How does a protein grip a surface where oily side chains, polar amides, acids and bare backbone lie side by side? Burying the oily groups pays, but every polar group covered along with them loses its water and needs a new partner. That is the problem at this site on a phospholipase/carboxylesterase/thioesterase domain-containing protein from unclassified Betaproteobacteria.

Here is the target: MLKFLEKKTAAEVDSSVIWMHGLGASGYDFLNIIDALKLSKKLKIRFIFPHAPEIPVTINNNLIMPAWYDISGAELTDKQDTTGIKESANLISELIHYEFKRGIPYSRIVLAGFSQGCAMALYTALKFSENIAGIIALSGYLPLDYEFKNKESVKNIDTPIFFGHGMYDKVVKQKWGEDSRNFLKEHGFNTIWRTYKMDHSISIEELNDVSTFLNKTLS

Our binder is a nanobody, which starts as: QVQLQESGGGLVQPGGSLRLSCIASGRLSGGDMLGWFRQVPGKERTFVSGISVGDERTYYVNSVKGRFTISRDRAKNTVYLQMNSLKPEDTAVYYCAAANMRSPEFYWGQGTQVTVSS

In silico complex, binder last:
Amino acid sequence: MLKFLEKKTAAEVDSSVIWMHGLGASGYDFLNIIDALKLSKKLKIRFIFPHAPEIPVTINNNLIMPAWYDISGAELTDKQDTTGIKESANLISELIHYEFKRGIPYSRIVLAGFSQGCAMALYTALKFSENIAGIIALSGYLPLDYEFKNKESVKNIDTPIFFGHGMYDKVVKQKWGEDSRNFLKEHGFNTIWRTYKMDHSISIEELNDVSTFLNKTLS
Amino acid sequence: QVQLQESGGGLVQPGGSLRLSCIASGRLSGGDMLGWFRQVPGKERTFVSGISVGDERTYYVNSVKGRFTISRDRAKNTVYLQMNSLKPEDTAVYYCAAANMRSPEFYWGQGTQVTVSS
């Protein structure tokens, strides 16, 4: 099971958010996100910040760093690390089941991620066998999207998905996130799309929208 | 933009030690990685060791684990590679490197020669 950090908004919790970090970061990257969120006092959330496995990343000259999957090319159409994506999705799914074992219904669990973590939140949630509460997809894309053309196999077809993206993002182009959102919308998924005047980052405005999404989704 | 300048290379006998230094100029962020690579003539550069700027977690290729130690002096913006128990196969040009996780940029130093010969 992945190593992770956790932080609770109350002594007793009834919901969970599993938040995946981006390439080269760690579970510490978003540890203080709770302080920036404007959550209803009624929400009793366990935030979980897993650490990605340490692997050589091809596009970064095989520098060993925390990464959910390998990146071998600069374009979305380049070969995706199918094995790495599926392996990491299994590891994240173990955390979802662990939250269920600890008393949190699947229907009160949100998957969230930024950048490479966004790809993992989307892929894992859409492959997951139980209905979850929501997906927060920040500055990323849906990997292996051809696997989702047949919506009959997706339990989370009605699960709300919040997409947020920077207009000036040069690391994960806005078009990649937008194409992923449009693909899902065209196949019947429940999506929300917002853009912000920022690069590959998270703005205060975006965090306010994430807070609204969480307040609604976990109320 | 980040600029990197290595120093501390030299000639040493097997079993000896060297300490490499790399001074970084320019801005680094908490998501950035600093590291050392090495290159033998006619071969590609290969990863040796890395350190996260934000949380200072360290990473090593298996062949140097236990012999090499990477560390950072945040105040001097300097990365060190302490190389102990050196072997002839450690002979290479050592490059300091920086990967910027907020842009598709990767920076190299100019390299410093390490020669381990009997």
């Amino acid at each position: 099971m992945l190593k992770f950090l956790e932080k609770k908004t109350a002594a007793e919790v009834d919901s969970s958010v599993i938040w995946m970090h981006g390439l080269g970061a760690s579970g510490y990257d978003f540890l203080n996100i709770i302080d920036a969120l404007k959550l209803s006092k009624k929400l009793k959330i366990r935030f979980i910040f897993p650490h990605a496995p340490e692997i050589p990343v091809t596009i970064n000259n095989n520098l060993i760093m925390p990464a959910w999957y390998d990146i071998s090319g600069a374009e979305l159409t380049d070969k995706q690390d199918t094995t790495g994506i599926k392996e990491s999705a299994n590891l994240i799914s173990e955390l979802i089941h662990y939250e269920f074992k600890r008393g949190i219904p699947y229907s009160r669990i949100v998957l969230a991620g930024f950048s490479q973590g966004c790809a993992m939140a989307l892929y894992t949630a859409l492959k997951f066998s139980e209905n979850i509460a929501g997906i927060i997809a920040l500055s990323g894309y849906l990997p292996l999207d051809y696997e989702f053309k047949n919506k009959e196999s997706v339990k989370n077809i009605d699960t709300p998905i919040f997409f947020g993206h920077g207009m000036y993002d040069k690391v994960v182009k806005q078009k990649w996130g937008e194409d992923s959102r449009n693909f899902l919308k065209e196949h019947g998924f429940n999506t929300i799309w917002r853009t912000y005047k920022m690069d590959h980052s998270i703005s205060i405005e975006e965090l306010n929208d994430v807070s609204t999404f969480l307040n609604k989704t976990l109320s | 933009q980040v600029q990197l300048q290595e120093s501390g290379g030299g000639l040493v006998q097997p079993g000896g030690s060297l300490r490499l230094s790399c001074i970084a100029s320019g801005r680094l962020s908490g998501g950035d990685m600093l590291g050392w690579f090495r290159q033998v003539p006619g071969k590609e550069r290969t990863f040796v060791s890395g350190i996260s700027v934000g949380d200072e977690r360290t990473y090593y290729v298996n062949s140097v684990k236990g012999r090499f130690t990477i560390s950072r002096d945040r105040a001097k913006n300097t990365v060190y590679l302490q190389m102990n128990s050196l072997k002839p196969e450690d002979t290479a040009v050592y490059y300091c490197a920086a990967a910027n996780m907020r842009s598709p940029e990767f920076y190299w130093g100019q390299g410093t020669q390490v020669t381990v010969s009997s």

Residues are numbered sequentially along each chain, with no antibody numbering scheme. Every structure here, and every gain, loss or lack of change, is a computational estimate, with nothing measured. The starting nanobody has no reliable modelled pose, and it serves as our first running best.

We begin with glutamine in place of Gly31 in the binder's CDR1 and tyrosine in place of Arg57 in CDR2, and predicted affinity decreases. Neither version settles into a trustworthy position on the target, so there are no contacts to explain the loss or to divide it between the mutations. We keep the starting sequence.

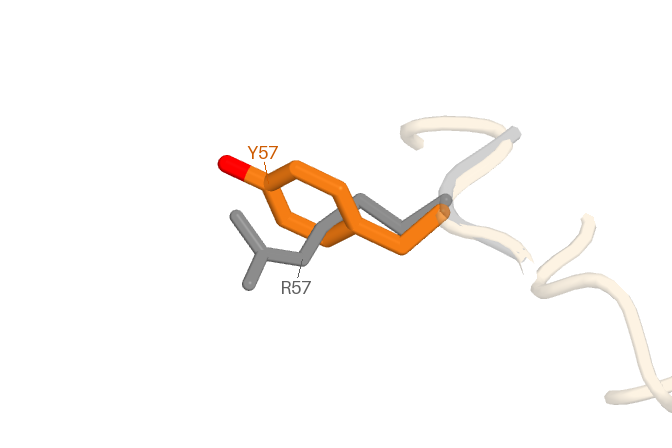
Tyrosine in place of Arg57, with the old binder laid onto the new pose and no target residue near enough to draw; close-ups show old side chains in gray, new ones in orange and target residues in blue. The close-ups each come from a single predicted structure, whose polar contacts are dashed; some don't hold up in repeat predictions, and the text doesn't count them.

The next step puts arginine in place of Ser52 in CDR2, and the nanobody is predicted to bind far more tightly. A well-defined pose appears. Arg52 forms a salt bridge with the target's Asp29, hydrogen bonds to the backbone of Gly24 and rests against Ala25. Serine is short and neutral, whereas arginine can reach an acid and a backbone carbonyl at once, which plausibly anchors the loop. This becomes the running best.

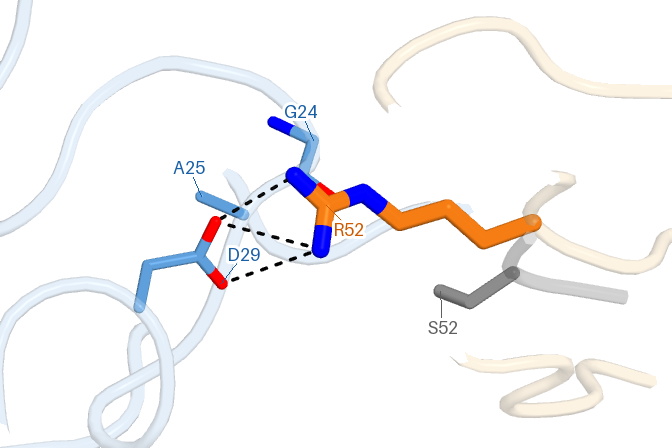
Arginine in place of Ser52, with the target's Gly24, Ala25 and Asp29.

Staying in CDR2, serine in place of Asp55 together with leucine in place of Arg57 is expected to hurt badly. In the running best, the binder's Asp55 sits near the target's Asp29, a pairing of like charges, and Arg57 lies against the target's Tyr28. Removing the repulsion sounds attractive, yet the model can no longer place the binder with confidence. Losing arginine's contact with the ring may matter, but we cannot separate the mutations, and both are dropped.

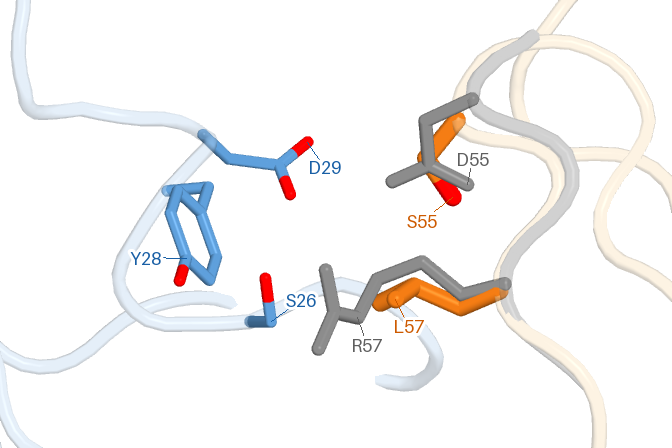
Serine in place of Asp55 and leucine in place of Arg57, laid onto the earlier pose beside the target's Ser26, Tyr28 and Asp29.

With serine in place of Gly31, predicted affinity increases. Neither residue makes a lasting contact with the target, and the binder's Phe106 actually loses its contact with the target's Leu63, so the contacts do not explain the gain. Serine is less flexible than glycine and might steady CDR1, though that is a guess. Ser31 is carried forward.

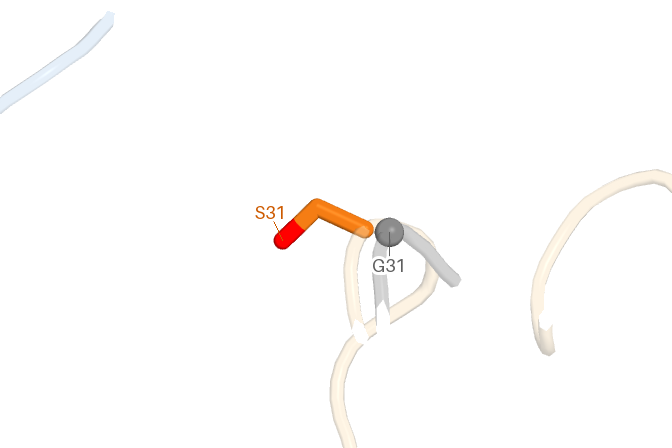
Serine in place of Gly31, with no target residue near enough to draw.

Now to CDR3, where isoleucine in place of Met101 and glutamine in place of Pro104 are together predicted to stabilize the complex. Met101 lay against the target's Leu23 and Met65. Ile101 keeps these and adds Asn60, through both packing and a hydrogen bond from its own backbone. Pro104 only grazed the target's Ala74, whereas Gln104 settles against Ile59. Elsewhere, the binder's Phe106 regains Leu63, while its Arg102 gives up a salt bridge to the target's Asp199. A closer fit of the loop seems to outweigh that loss, although the credit belongs to the pair. Both mutations join the running best.

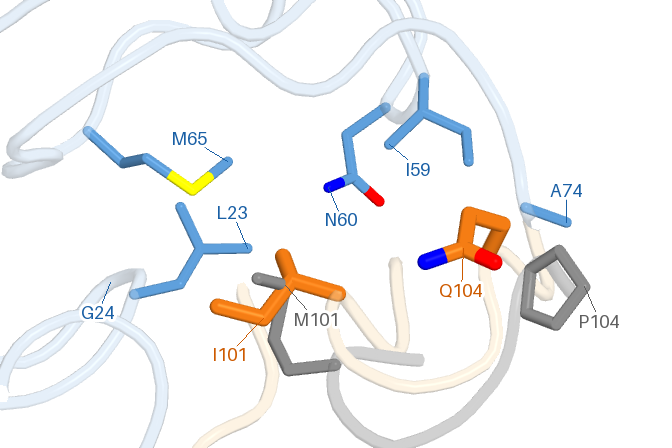
Isoleucine in place of Met101 and glutamine in place of Pro104, with the target's Leu23, Gly24, Ile59, Asn60, Met65 and Ala74.

Tyrosine in place of Asp55 sharply decreases predicted affinity. The like-charge pairing with the target's Asp29 is gone, but the ring only brushes that residue. Meanwhile the binder's Arg52 loses its packing on Ala25, and Ile101 its packing on Asn60. The bulky ring may shift the binder enough to loosen more valuable contacts. Asp55 stays.

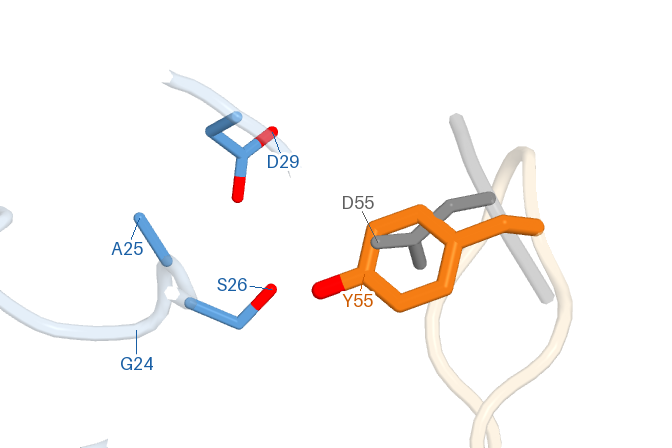
Tyrosine in place of Asp55, with the target's Gly24, Ala25, Ser26 and Asp29.

With tyrosine in place of Arg52, the nanobody is predicted to bind much more weakly. Tyrosine still touches the target's Gly24 and hydrogen bonds to its backbone, but the Asp29 salt bridge and the Ala25 contact disappear. The binder's Arg57 also leaves Tyr28, and Ile101 no longer packs against Asn60. A hydrogen bond alone appears to be a poor substitute for one backed by a positive charge, so we keep arginine.

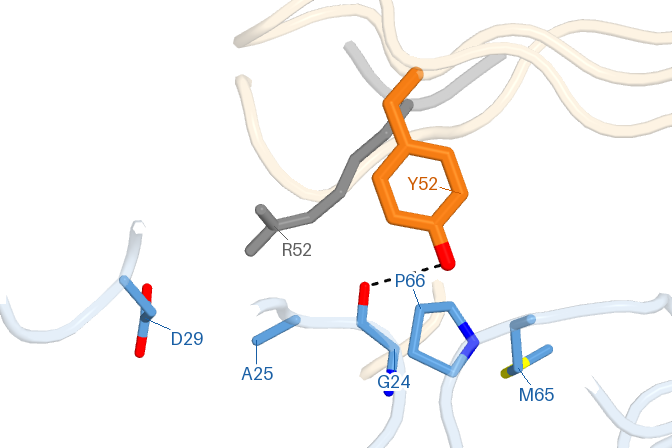
Tyrosine in place of Arg52, with the target's Gly24, Ala25, Asp29, Met65 and Pro66.

The following step combines isoleucine in place of Met33, in CDR1, with methionine in place of Ile101, and it is predicted to destabilize the complex greatly. Position 33 touches the target's Leu63 either way. Met101 holds on to Met65 but lacks isoleucine's contacts with Leu23 and Asn60. The binder's Arg102 recovers its salt bridge to Asp199 while slipping off Val171, which suggests that this bridge cannot make up for lost packing. The blame cannot be divided from this step alone, and neither mutation is kept.

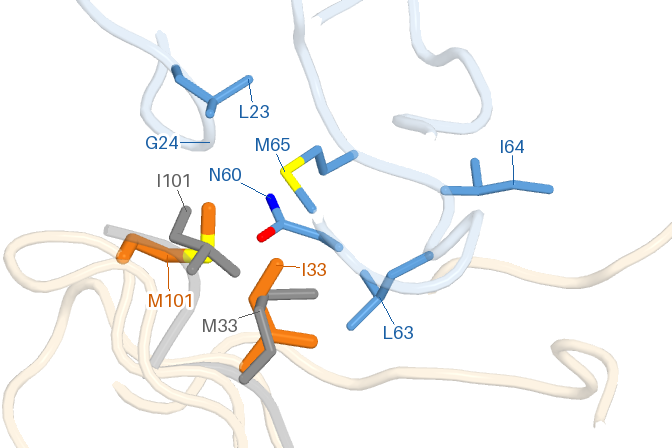
Isoleucine in place of Met33 and methionine in place of Ile101, with the target's Leu23, Gly24, Asn60, Leu63, Ile64 and Met65.

Glutamate in place of Arg52 is expected to hurt severely. Where arginine bridged to the target's Asp29 and bonded to Gly24, we now have no dependable pose at all. The likely reason is that glutamate brings a negative charge toward an acid and has no hydrogen to donate to a backbone carbonyl. The running best stands.

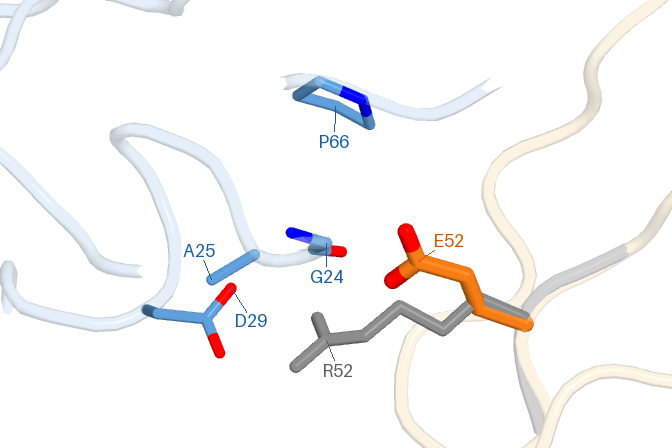
Glutamate in place of Arg52, laid onto the earlier pose beside the target's Gly24, Ala25, Asp29 and Pro66.

On its own, isoleucine in place of Met33 brings a large decrease in predicted affinity. It still meets the target's Leu63, and the damage appears elsewhere: the binder's Arg52 loses Ala25, and Ile101 loses both its packing and its hydrogen bond with Asn60. Isoleucine branches close to the backbone, so it may crowd neighbors that the slender methionine accommodates. This mutation could account for much of the loss when it was paired with Met101. We retain Met33.

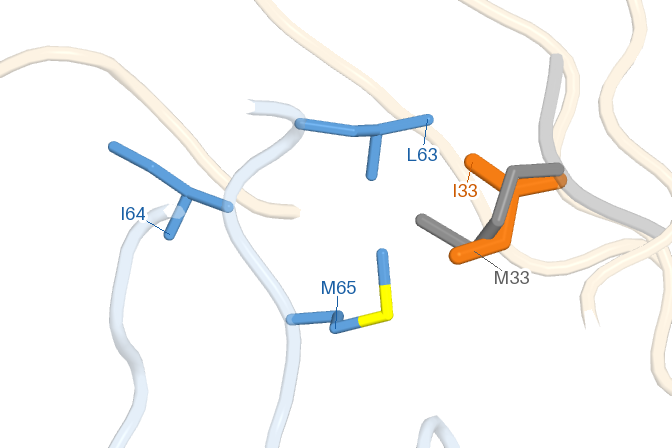
Isoleucine in place of Met33, with the target's Leu63, Ile64 and Met65.

Back in CDR3, valine in place of Phe106 is predicted to destabilize the complex strongly. The phenyl ring spreads across the target's Asn60, Asn61 and Leu63, while valine just skims Asn61. A new contact between the binder's Val61 and the target's Ile64 does not compensate. Valine is probably too small to cover this stretch, and Phe106 remains.

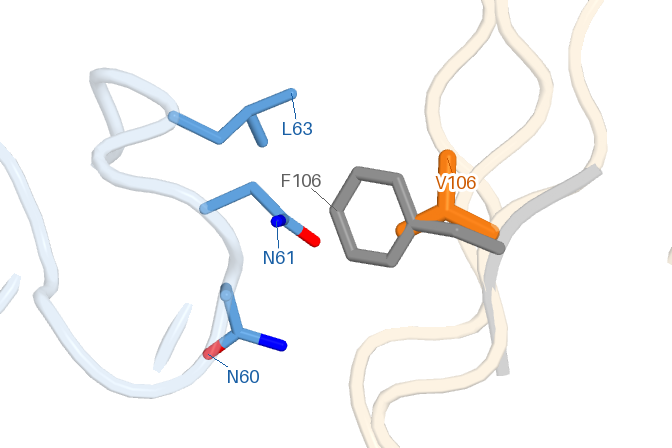
Valine in place of Phe106, with the target's Asn60, Asn61 and Leu63.

Pair tyrosine in place of Arg57 with methionine in place of Ile101, and the nanobody is predicted to bind far more weakly. The running best has Arg57 on the target's Tyr28 and Ile101 on Leu23, Asn60 and Met65, but this variant has no convincing pose. Earlier designs held a pose with Met101, which casts some suspicion on Tyr57 without isolating it. Both mutations are set aside.

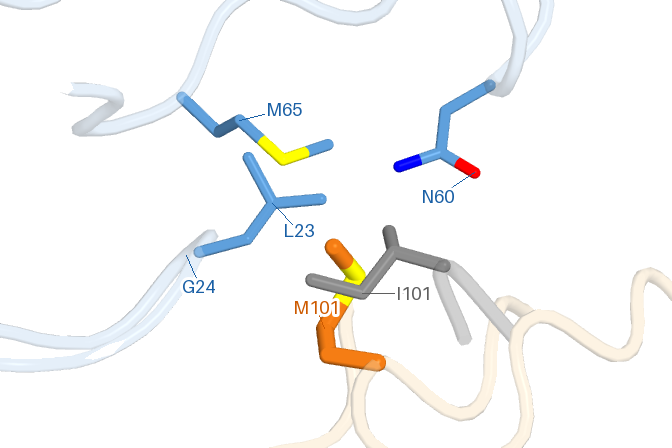
Methionine in place of Ile101, with the target's Leu23, Gly24, Asn60 and Met65.

Leucine in place of Ile101 decreases predicted affinity. It still lies against the target's Asn60 and Met65, but the Leu23 contact and the backbone hydrogen bond to Asn60 are lost. These side chains are isomers, so shape is the likely cause: isoleucine's branch near the backbone may both reach Leu23 and help position the main chain. Ile101 stays.

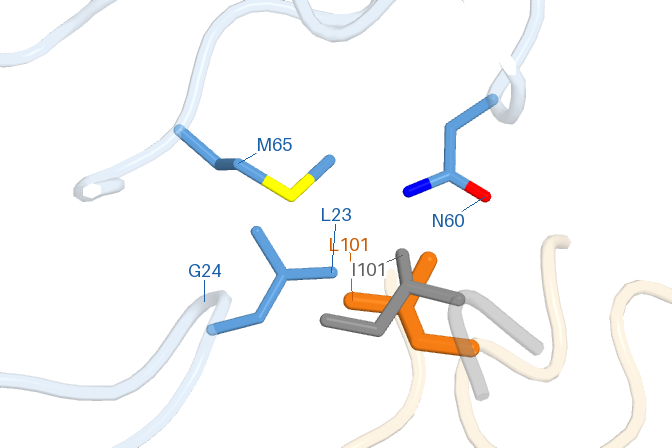
Leucine in place of Ile101, with the target's Leu23, Gly24, Asn60 and Met65.

Leucine in place of Phe106 is expected to hurt a great deal. It keeps the target's Asn61 but lets go of Asn60 and Leu63. The binder's Asp55 also moves away from Asp29, with no net benefit. As with valine, being hydrophobic seems insufficient without the breadth of the ring, so we keep phenylalanine.

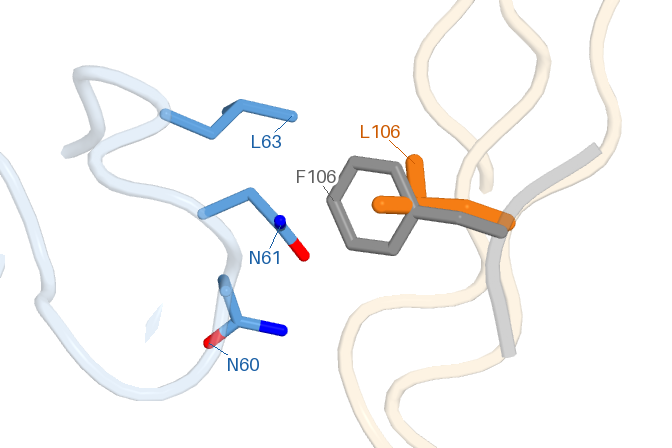
Leucine in place of Phe106, with the target's Asn60, Asn61 and Leu63.

With isoleucine in place of Arg52, predicted affinity decreases steeply. Arginine's contacts with the target's Gly24, Ala25 and Asp29 vanish, and isoleucine forms nothing persistent in exchange. A short, oily side chain presumably offers little to an acid and a polar backbone. The running best is unchanged.

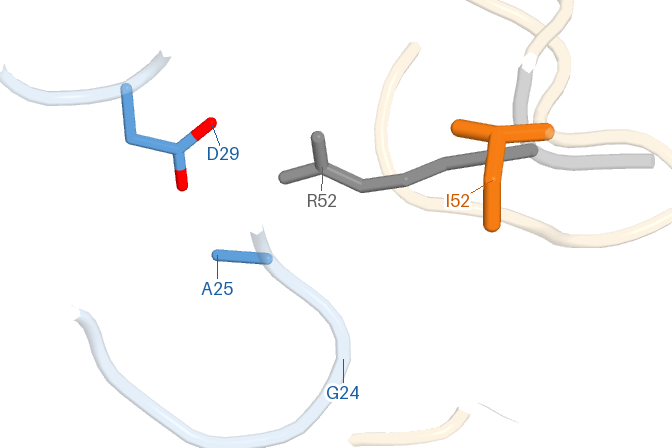
Isoleucine in place of Arg52, with the target's Gly24, Ala25 and Asp29.

The best design overall therefore carries Ser31, Arg52, Ile101 and Gln104. It has a confidently modelled interface and is predicted to bind far more tightly than the start.

Its sequence is: QVQLQESGGGLVQPGGSLRLSCIASGRLSGSDMLGWFRQVPGKERTFVSGIRVGDERTYYVNSVKGRFTISRDRAKNTVYLQMNSLKPEDTAVYYCAAANIRSQEFYWGQGTQVTVSS

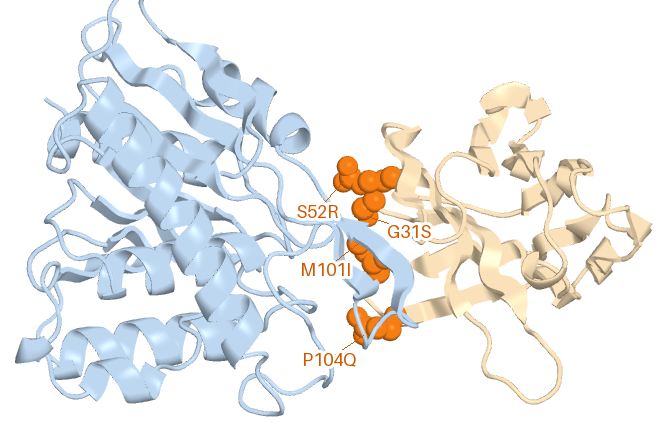
The final complex, with the target in pale blue, the binder in pale orange and the side chains that differ from the start as orange spheres.

So what does this target want? The predictions favor a long, positive hydrogen-bond donor at binder position 52, facing the target's Asp29 and Gly24 backbone; arginine outdoes serine, tyrosine, glutamate and isoleucine there. They also favor closely fitted hydrophobic side chains along the target's stretch from Asn60 to Met65: isoleucine at binder position 101, a broad aromatic ring at 106 and a flexible methionine at 33. Serine is preferred to glycine at 31 for unclear reasons, and Gln104 is supported only in company with Ile101.

Other modelled contacts go untested. The binder's framework residues Phe37 and Phe47 flank the target's Leu63, its Tyr59 lies against Glu54, Ile64 and Pro66, and its Arg102 rests on Val171 and His200, hydrogen bonding to the latter's backbone.

The predictions argue against removing the positive charge at 52, shrinking 106, or treating methionine, leucine and isoleucine as interchangeable. They also favor leaving the binder's Asp55 and Arg57 alone: although Arg57 is never changed by itself, every variant that replaces either one fares worse, even when it removes an apparent repulsion.